This post follows a nanobody being redesigned against an SRPBCC domain-containing protein from Chitinophagaceae.

Target sequence: MIVKTIFQEVIFNKVKASTLFELYTDPIQHEAATGAAAIISGRLGEPFNLYNGFCFGENIDLKVNQLIIQSWRTDGWPEGFDDSVVVIKLIEQDENTLLYLTHANVPSALAASLHNGWHQFYWNKWKAYLQIKNSSGT

Starting nanobody: QVQLQESGGGLVQAGGSLRLSCAASAAISGSNGVGWYRQAPGKERAAAAAANSRGRTAAADSVKGRFTISRDNAKNTVYLQMNSLKPEDTAVYYCAANKYYRPGEIYWGQGTQVTVSS

Predicted complex (target, then binder):
């Protein structure tokens, strides 16, 4: 069984860490930003179901506005593979926030698509959402 | 193409129970995530409960402990058991299932009305 780790660094200009943390852990904001329904909370040990059931797992650890660690898999996960682990770390730098993604224990066959999927279905969606929200003056 | 049809909605008094059913026109294998969503008057559609392909379930905070999602793969049917109903649960309830391994692409049902009176 061959697994890989995905590493990403993404900068969000003029965005607070609390904003990004809530985009992920608040189910209303999660859906507003991605366009897909989410069941998730900011509570330790709770199960989540994101992107209308495509992504699911449990919260392993959460540090408000700083760290999210989850067990994680998708529909169609290759048989015999354990859950992956998603780590999202948020670091404020000046007026910006740097997001570090470490997505470990990923079946090697899914690594490229999941790497692109984080950008396509989360970071790009978040950036577009936040630009519209800031433009409305609220 | 999969078609989903909800049934079991209706009028119920607060504190009561309902069981919603969602029949699929084609096999929804255990590899598809499924969910129940609701849209209350004047609000956006939001997830109420979901089950992944491994049988793990999740429920929104507003319904946790009261609503239970289940499925019967032999009958291609998804259920939502709704207990201890409140007027705030009044909504159109939609069944949903993922398209094959396509995030954000979903088969939706047509919806069934649930009305909870005080």
């Amino acid at each position: 069984m061959i697994v890989k780790t995905i590493f990403q660094e993404v900068i969000f200009n003029k965005v607070k860490a609390s904003t990004l943390f809530e985009l992920y852990t608040d189910p209303i904001q999660h859906e507003a930003a991605t366009g897909a329904a989410a069941i998730i909370s900011g509570r330790l040990g709770e199960p989540f179901n994101l992107y209308n059931g495509f992504c699911f797992g449990e919260n392993i650890d959460l540090k408000v506005n700083q760290l999210i660690i989850q067990s994680w898999r998708t529909d169609g996960w290759p048989e015999g593979f354990d859950d992956s682990v998603v780590v999202i770390k948020l670091i404020e730098q000046d007026e910006n926030t740097l997001l570090y993604l470490t997505h470990a224990n990923v079946p090697s066959a899914l690594a490229a698509s999941l790497h692109n999927g984080w950008h396509q279905f989360y970071w790009n969606k978040w950036k577009a959402y936040l630009q519209i929200k800031n433009s409305s003056g609220t | 193409q999969v078609q989903l049809q909800e049934s079991g909605g209706g009028l119920v008094q607060a504190g009561g129970s309902l069981r919603l059913s969602c029949a699929a026109s084609a096999a929804i294998s255990g590899s598809n995530g499924v969910g129940w969503y609701r849209q209350a008057p004047g609000k956006e559609r939001a997830a109420a409960a979901a089950a992944n392909s491994r049988g793990r379930t999740a429920a929104a905070d507003s319904v946790k402990g009261r609503f239970t999602i289940s499925r019967d793969n032999a009958k291609n049917t998804v259920y939502l058991q709704m207990n201890s109903l409140k007027p705030e649960d009044t909504a159109v309830y939609y069944c949903a299932a993922n398209k094959y391994y396509r995030p954000g692409e979903i088969y939706w049902g047509q919806g069934t009305q649930v009305t909870v009176s005080s």

Every structure here is a computer model, and every verdict on binding is a prediction read from that modelled interface, not a laboratory measurement. Residues are counted straight along each chain, not by an antibody numbering scheme.

## I106A

Ile106 sits in CDR3 of the binder, where it packs on the target's Asn52. The swap trims it to alanine. What does I106A do to the predicted strength of the complex?

It strengthens it, plainly, so I106A is carried forward. Ala106 has no steady contact of its own, and the binder's Asn98 loses a hydrogen bond to the backbone of target Asn52. The contacts therefore don't explain the gain. One inference is that a bulky, greasy side chain was a poor partner for a polar asparagine.

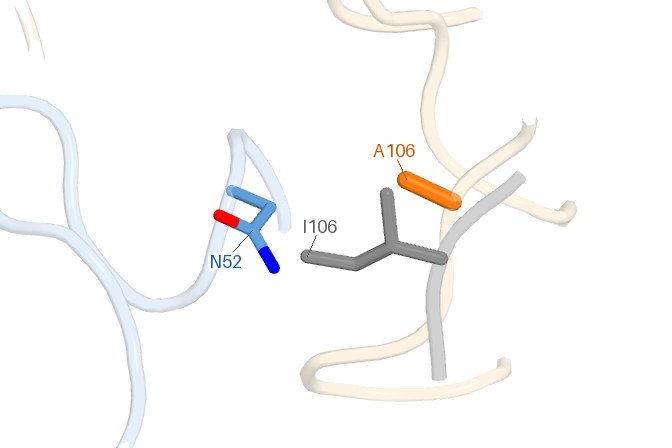
I106A, with the old side chain in gray, the new one in orange and the target's Asn52 in blue. In every panel, a dashed line is a polar contact in that particular model; the text counts only contacts that most of the models share.

## R56S

Arg56, in CDR2, packs on the target's Glu58 and forms a salt bridge with it. Serine is much shorter and carries no charge. Should R56S go into the affinity-maturation round?

Yes; it is predicted to boost binding, and it joins I106A in the incumbent. Ser56 makes no steady contact, so the salt bridge is simply gone. Elsewhere, the binder's Tyr37 gains a hydrogen bond to target Asn52, Arg54 packs on Phe56, and Asn98 packs on Asn52. Perhaps these outweigh a salt bridge that was worth little to begin with.

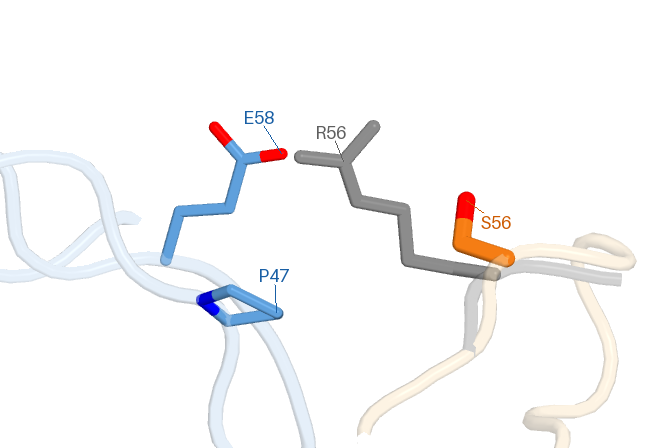
R56S beside the target's Pro47 and Glu58.

## S53Y with P103L

Two swaps arrive together. Ser53 in CDR2 lies lightly against the target's Phe56, Thr74 and Asp75, while Pro103 in CDR3 packs on Tyr51, Phe54 and Phe121. Is the pair a neutral change as far as binding goes?

No, it's predicted to be strongly detrimental, and the incumbent stays. The model can't place either new side chain reliably, so there are no contacts to reason from. Nor can the two swaps be told apart here: the bulky tyrosine, the leucine or both could be at fault.

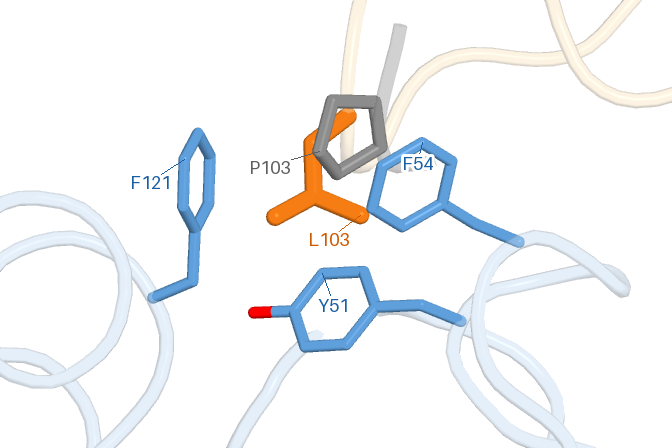
P103L, with the target's Tyr51, Phe54 and Phe121.

## Y101F

Tyr101, in CDR3, packs on the target's Phe54, Thr74 and Leu110. Its backbone hydrogen-bonds to Asp75, and it also has a hydrogen bond to Ser113. Phenylalanine keeps the ring but drops the hydroxyl. Would swapping the incumbent for the Y101F design improve our predicted hit?

No, it's a lateral change, and the incumbent stays. Phe101 keeps the packing and the backbone bond to Asp75, losing only the link to Ser113. The likely inference is that the hydroxyl adds little to binding.

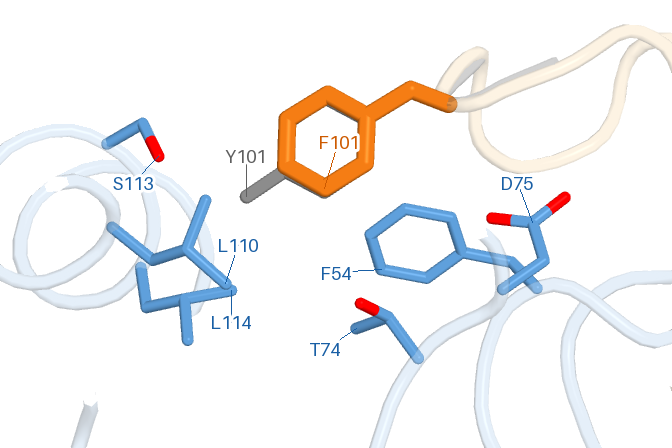
Y101F among the target's Phe54, Thr74, Asp75, Leu110, Ser113 and Leu114.

## A58G

Ala58 sits in CDR2 and packs on the target's Ile39 and Pro47. Glycine removes its one methyl group. What does A58G do to the predicted strength of the complex?

It weakens it, by a wide margin, and the swap is dropped. Gly58 only grazes Ile39 and Asn49. New hydrogen bonds to Asp75, from the backbone of Gly33 and from Ser53, don't rescue the design. The likely reason is lost nonpolar contact with Ile39 and Pro47, perhaps along with glycine's extra flexibility.

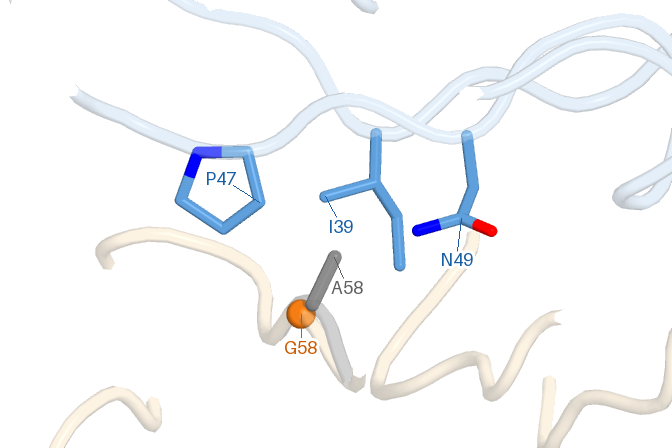
A58G near the target's Ile39, Pro47 and Asn49.

## R54Y with A58S

Arg54, in CDR2, packs on the target's Phe56 and Arg73. It pairs with Asp83 in a salt bridge, but also sits close to the like charge of Arg73. Here it becomes tyrosine, while Ala58, against Ile39 and Pro47, becomes serine. Should the pair go into the affinity-maturation round?

No; it is predicted to undermine binding badly, and the incumbent stays. Tyr54 keeps only Phe56, and Ser58 keeps only Ile39. Serine's polarity suits a nonpolar spot poorly, which may contribute, but the two swaps weren't separated.

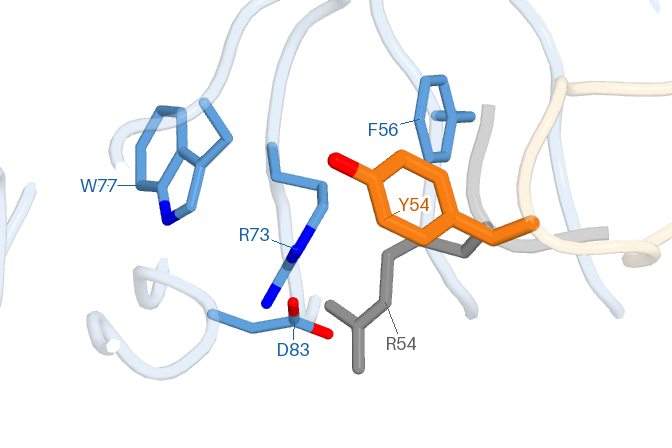
R54Y with the target's Phe56, Arg73, Trp77 and Asp83.

## A58M

Back to Ala58 and its packing on the target's Ile39 and Pro47, this time with a much longer nonpolar side chain. Is A58M a neutral change as far as binding goes?

Yes, it's predicted to be neutral, so alanine stays. Met58 holds both original contacts and adds Phe48 and Asn49. More contact without more predicted binding suggests that what a long, flexible side chain gains in packing, it pays for in lost freedom.

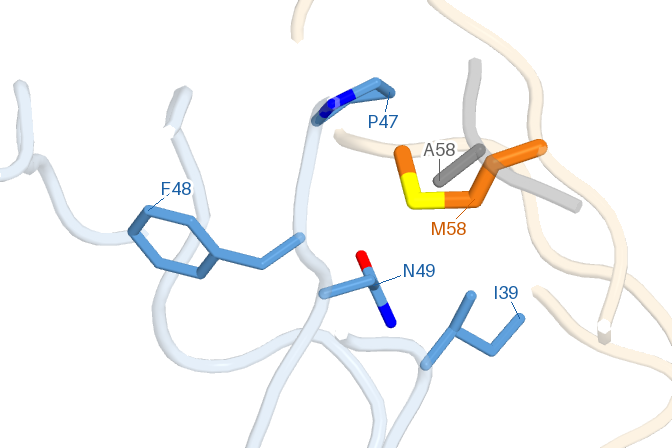
A58M across the target's Ile39, Pro47, Phe48 and Asn49.

## N52H

The binder's Asn52, in CDR2, packs on the target's Phe56. Histidine is larger and brings a ring. Would swapping the incumbent for the N52H design improve our predicted hit?

No, a setback: predicted binding is plainly weaker, and asparagine stays. His52 still packs on Phe56, so the damage shows up elsewhere. Tyr37 loses its hydrogen bond to target Asn52, and Arg54 and Asn98 lose packing. The bigger ring may be disturbing its neighbours.

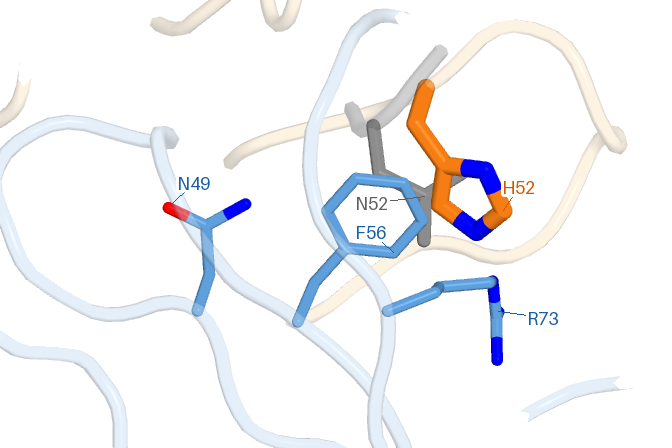
N52H near the target's Asn49, Phe56 and Arg73.

## K99S with P103M

Both swaps are in CDR3. Lys99 lies loosely near the target's Asp75, and Pro103 packs on Tyr51, Phe54 and Phe121. What do serine and methionine together do to the predicted strength of the complex?

They weaken it severely, and neither is kept. Met103 touches the same three residues as proline did, while Ser99 touches nothing steadily. Those contacts don't account for so large a drop, and the pair leaves open which swap matters more.

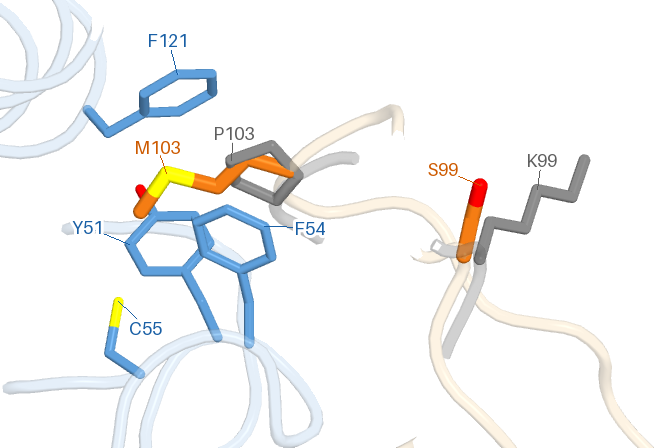
P103M and K99S, with the target's Tyr51, Phe54, Cys55 and Phe121.

## Y100D

Tyr100, in CDR3, packs on the target's Gly76. Aspartate trades the aromatic ring for a short, negatively charged side chain. Should Y100D go into the affinity-maturation round?

Optional; predicted binding seems unaffected, and the incumbent keeps its tyrosine. Asp100 makes no steady contact, but Gly33 and Ser53 gain hydrogen bonds to Asp75, and Tyr101 packs there too. These may offset the lost ring.

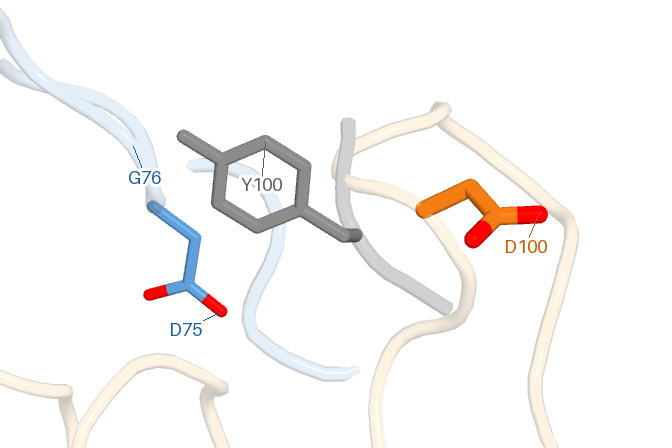
Y100D beside the target's Asp75 and Gly76.

## P103D

Pro103 now changes alone. It packs on the target's Tyr51, Phe54 and Phe121, an aromatic surface, and the swap puts a negative charge there. Is P103D a neutral change as far as binding goes?

No, it's predicted to be highly detrimental, and proline stays. Asp103 merely skims Phe121, and Asn98 loses its hydrogen bond to Asp75. A charged side chain probably gains too little from aromatic neighbours to repay its lost contact with water.

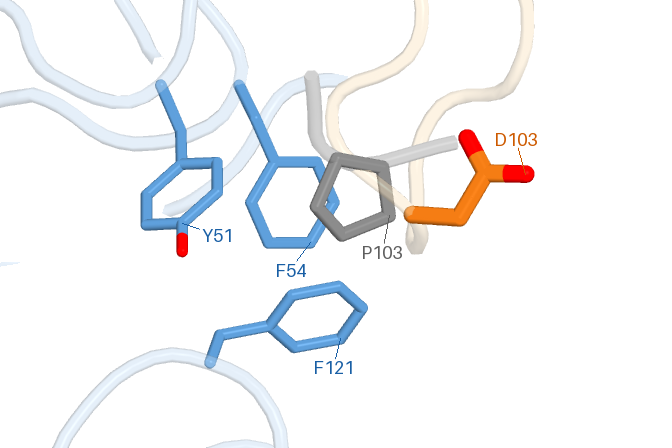
P103D facing the target's Tyr51, Phe54 and Phe121.

## P103R

Same proline, same aromatic neighbours, opposite charge: arginine is also long enough to reach further. Would swapping the incumbent for the P103R design improve our predicted hit?

No, a large setback, and proline stays again. Arg103 still packs on Phe54 and Phe121 and gains a hydrogen bond to Ser113, but loses Tyr51. With both charges failing here, the simplest inference is that this spot disfavours charge of either sign.

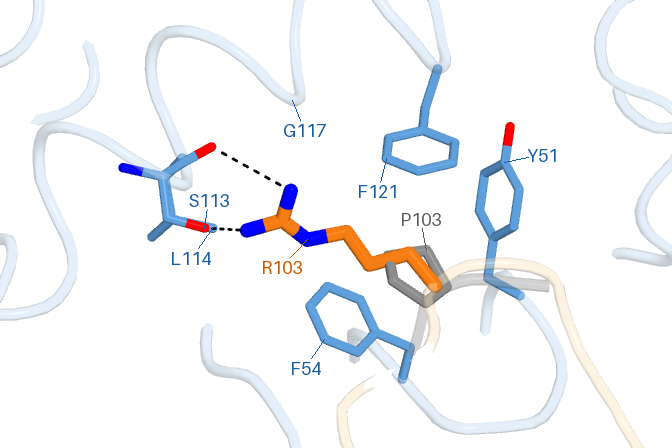
P103R with the target's Tyr51, Phe54, Ser113, Leu114, Gly117 and Phe121.

## N52F

The binder's Asn52 packs on the target's Phe56, so an aromatic partner might look natural. What does N52F do to the predicted strength of the complex?

It weakens it greatly, and asparagine stays. The model can't settle on a position for Phe52, so the contacts offer no explanation. Bulk and the loss of polarity are both plausible culprits.

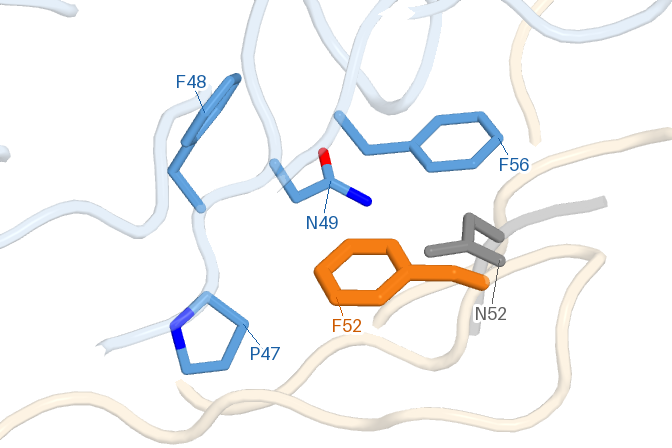
N52F near the target's Pro47, Phe48, Asn49 and Phe56.

## R54D with Y101G

Arg54 packs on the target's Phe56 and Arg73, with a salt bridge to Asp83 and a like charge in Arg73. Tyr101 packs on Phe54, Thr74 and Leu110, with hydrogen bonds to Asp75 and Ser113. They become aspartate and glycine. Should the pair go into the affinity-maturation round?

Yes; together they are predicted to boost binding, and both join the incumbent. Asp54 keeps Phe56, while Gly101 hardly contacts the target. The binder's Asn52 gains a hydrogen bond to Asn49, and Tyr100 packs on Asp75. Removing the clash of like charges at Arg73 may help, but neither swap can claim the credit alone.

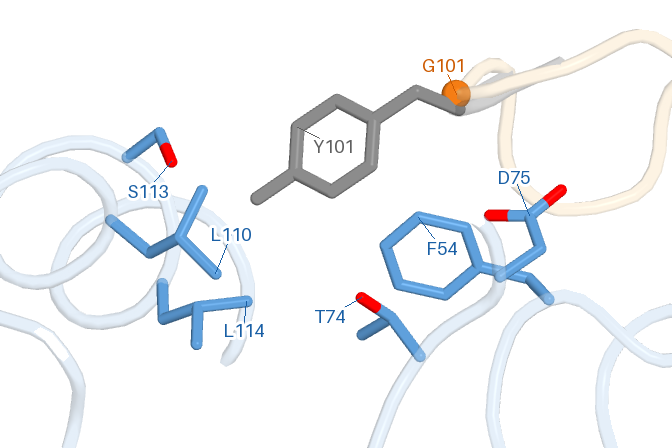
Y101G, with the target's Phe54, Thr74, Asp75, Leu110, Ser113 and Leu114.

## N52M

In the new incumbent, the binder's Asn52 hydrogen-bonds to the target's Asn49 and packs on Phe56. Methionine is nonpolar and longer. Is N52M a neutral change as far as binding goes?

No, it's predicted to be plainly detrimental, and asparagine stays. Met52 packs on both residues but can't replace the hydrogen bond. Tyr37 also loses its bond to target Asn52. Packing alone seems a poor substitute for a polar amide.

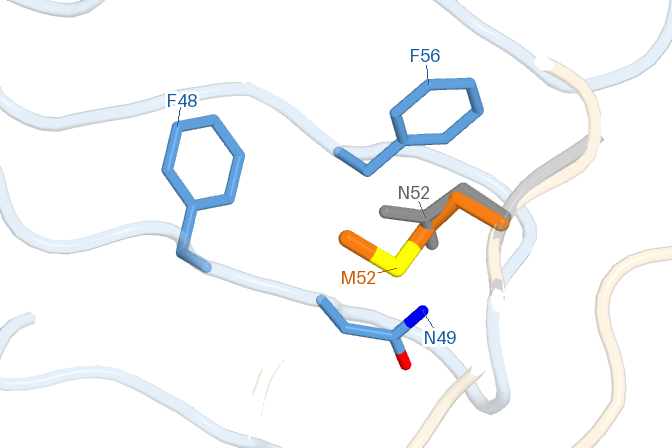
N52M with the target's Phe48, Asn49 and Phe56.

## N98Y

Asn98, in CDR3, hydrogen-bonds to the backbone of the target's Asn52 and Gly53 and to Asp75, and packs on Asn52. Would swapping the incumbent for the N98Y design improve our predicted hit?

No, a severe setback, and asparagine stays. Tyr98 packs on Asn52 and Gly53, but all three hydrogen bonds vanish. The likely reason is that a large ring can't stand in for a compact amide here.

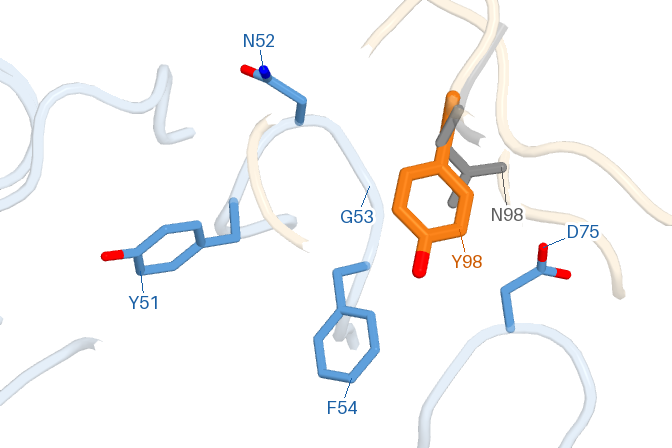
N98Y near the target's Tyr51, Asn52, Gly53, Phe54 and Asp75.

## N52D

The binder's Asn52 still bonds to the target's Asn49 and packs on Phe56. Aspartate is nearly the same size, but negatively charged. What does N52D do to the predicted strength of the complex?

It weakens it heavily, and asparagine stays. Asp52 has no dependable modelled position, so contacts can't explain the loss. Since size barely changes, the charge is the natural suspect.

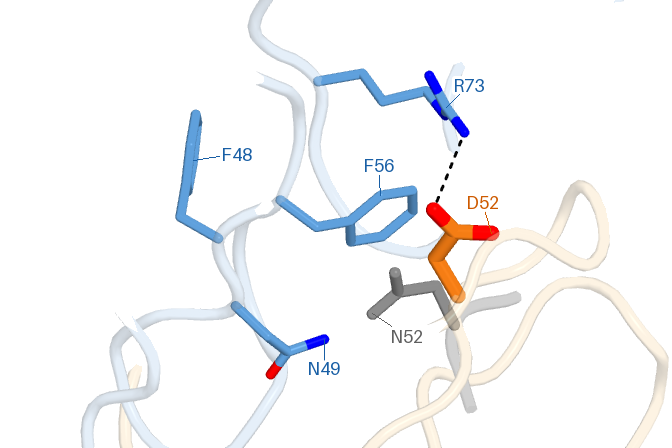
N52D with the target's Phe48, Asn49, Phe56 and Arg73.

## The design that comes out

The overall best carries I106A, R56S, R54D and Y101G, and its predicted binding is far stronger than the starting design's.

Final nanobody: QVQLQESGGGLVQAGGSLRLSCAASAAISGSNGVGWYRQAPGKERAAAAAANSDGSTAAADSVKGRFTISRDNAKNTVYLQMNSLKPEDTAVYYCAANKYGRPGEAYWGQGTQVTVSS

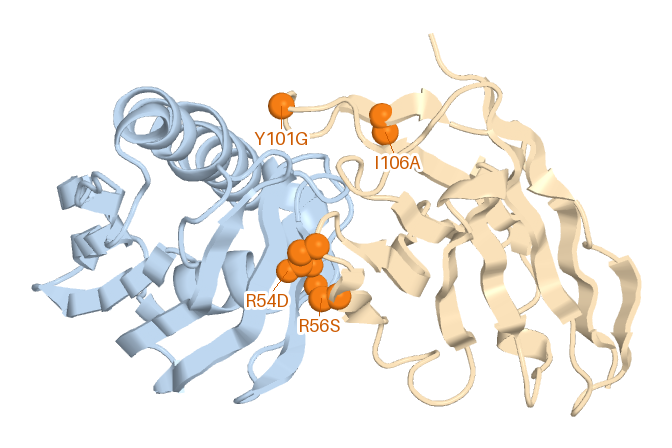
The whole final complex, with the target in pale blue, the binder in pale orange and the side chains that differ from the start as orange spheres.

## What this target wants from a binder

The predictions favor small, well-matched side chains over large ones. At 52 and 98 they favor asparagine: every replacement tried at either position is predicted to weaken binding, whether aromatic, greasy or charged. At 103 they favor proline against the target's Tyr51, Phe54 and Phe121. Either charge does badly there; leucine and methionine also appear in poor designs, but only alongside other swaps.

At 58, a nonpolar side chain that reaches Ile39 and Pro47 is favored. Alanine suffices, methionine adds nothing, glycine is too little, and serine is doubtful, having been tried only in a pair. At 106, alanine is preferred to isoleucine, and at 56, serine to arginine, despite the lost salt bridge.

Aspartate at 54 and glycine at 101 are favored as a pair, with their separate effects unknown. Position 100 looked tolerant in an earlier incumbent. Tyr37, Asp61 and Lys64 were never varied, but they are worth keeping for their modelled links to the target's Asn52, Arg43 and Glu46 respectively. Above all, the predictions advise against charge at 103 and against trading the asparagines' polar contacts for bulk.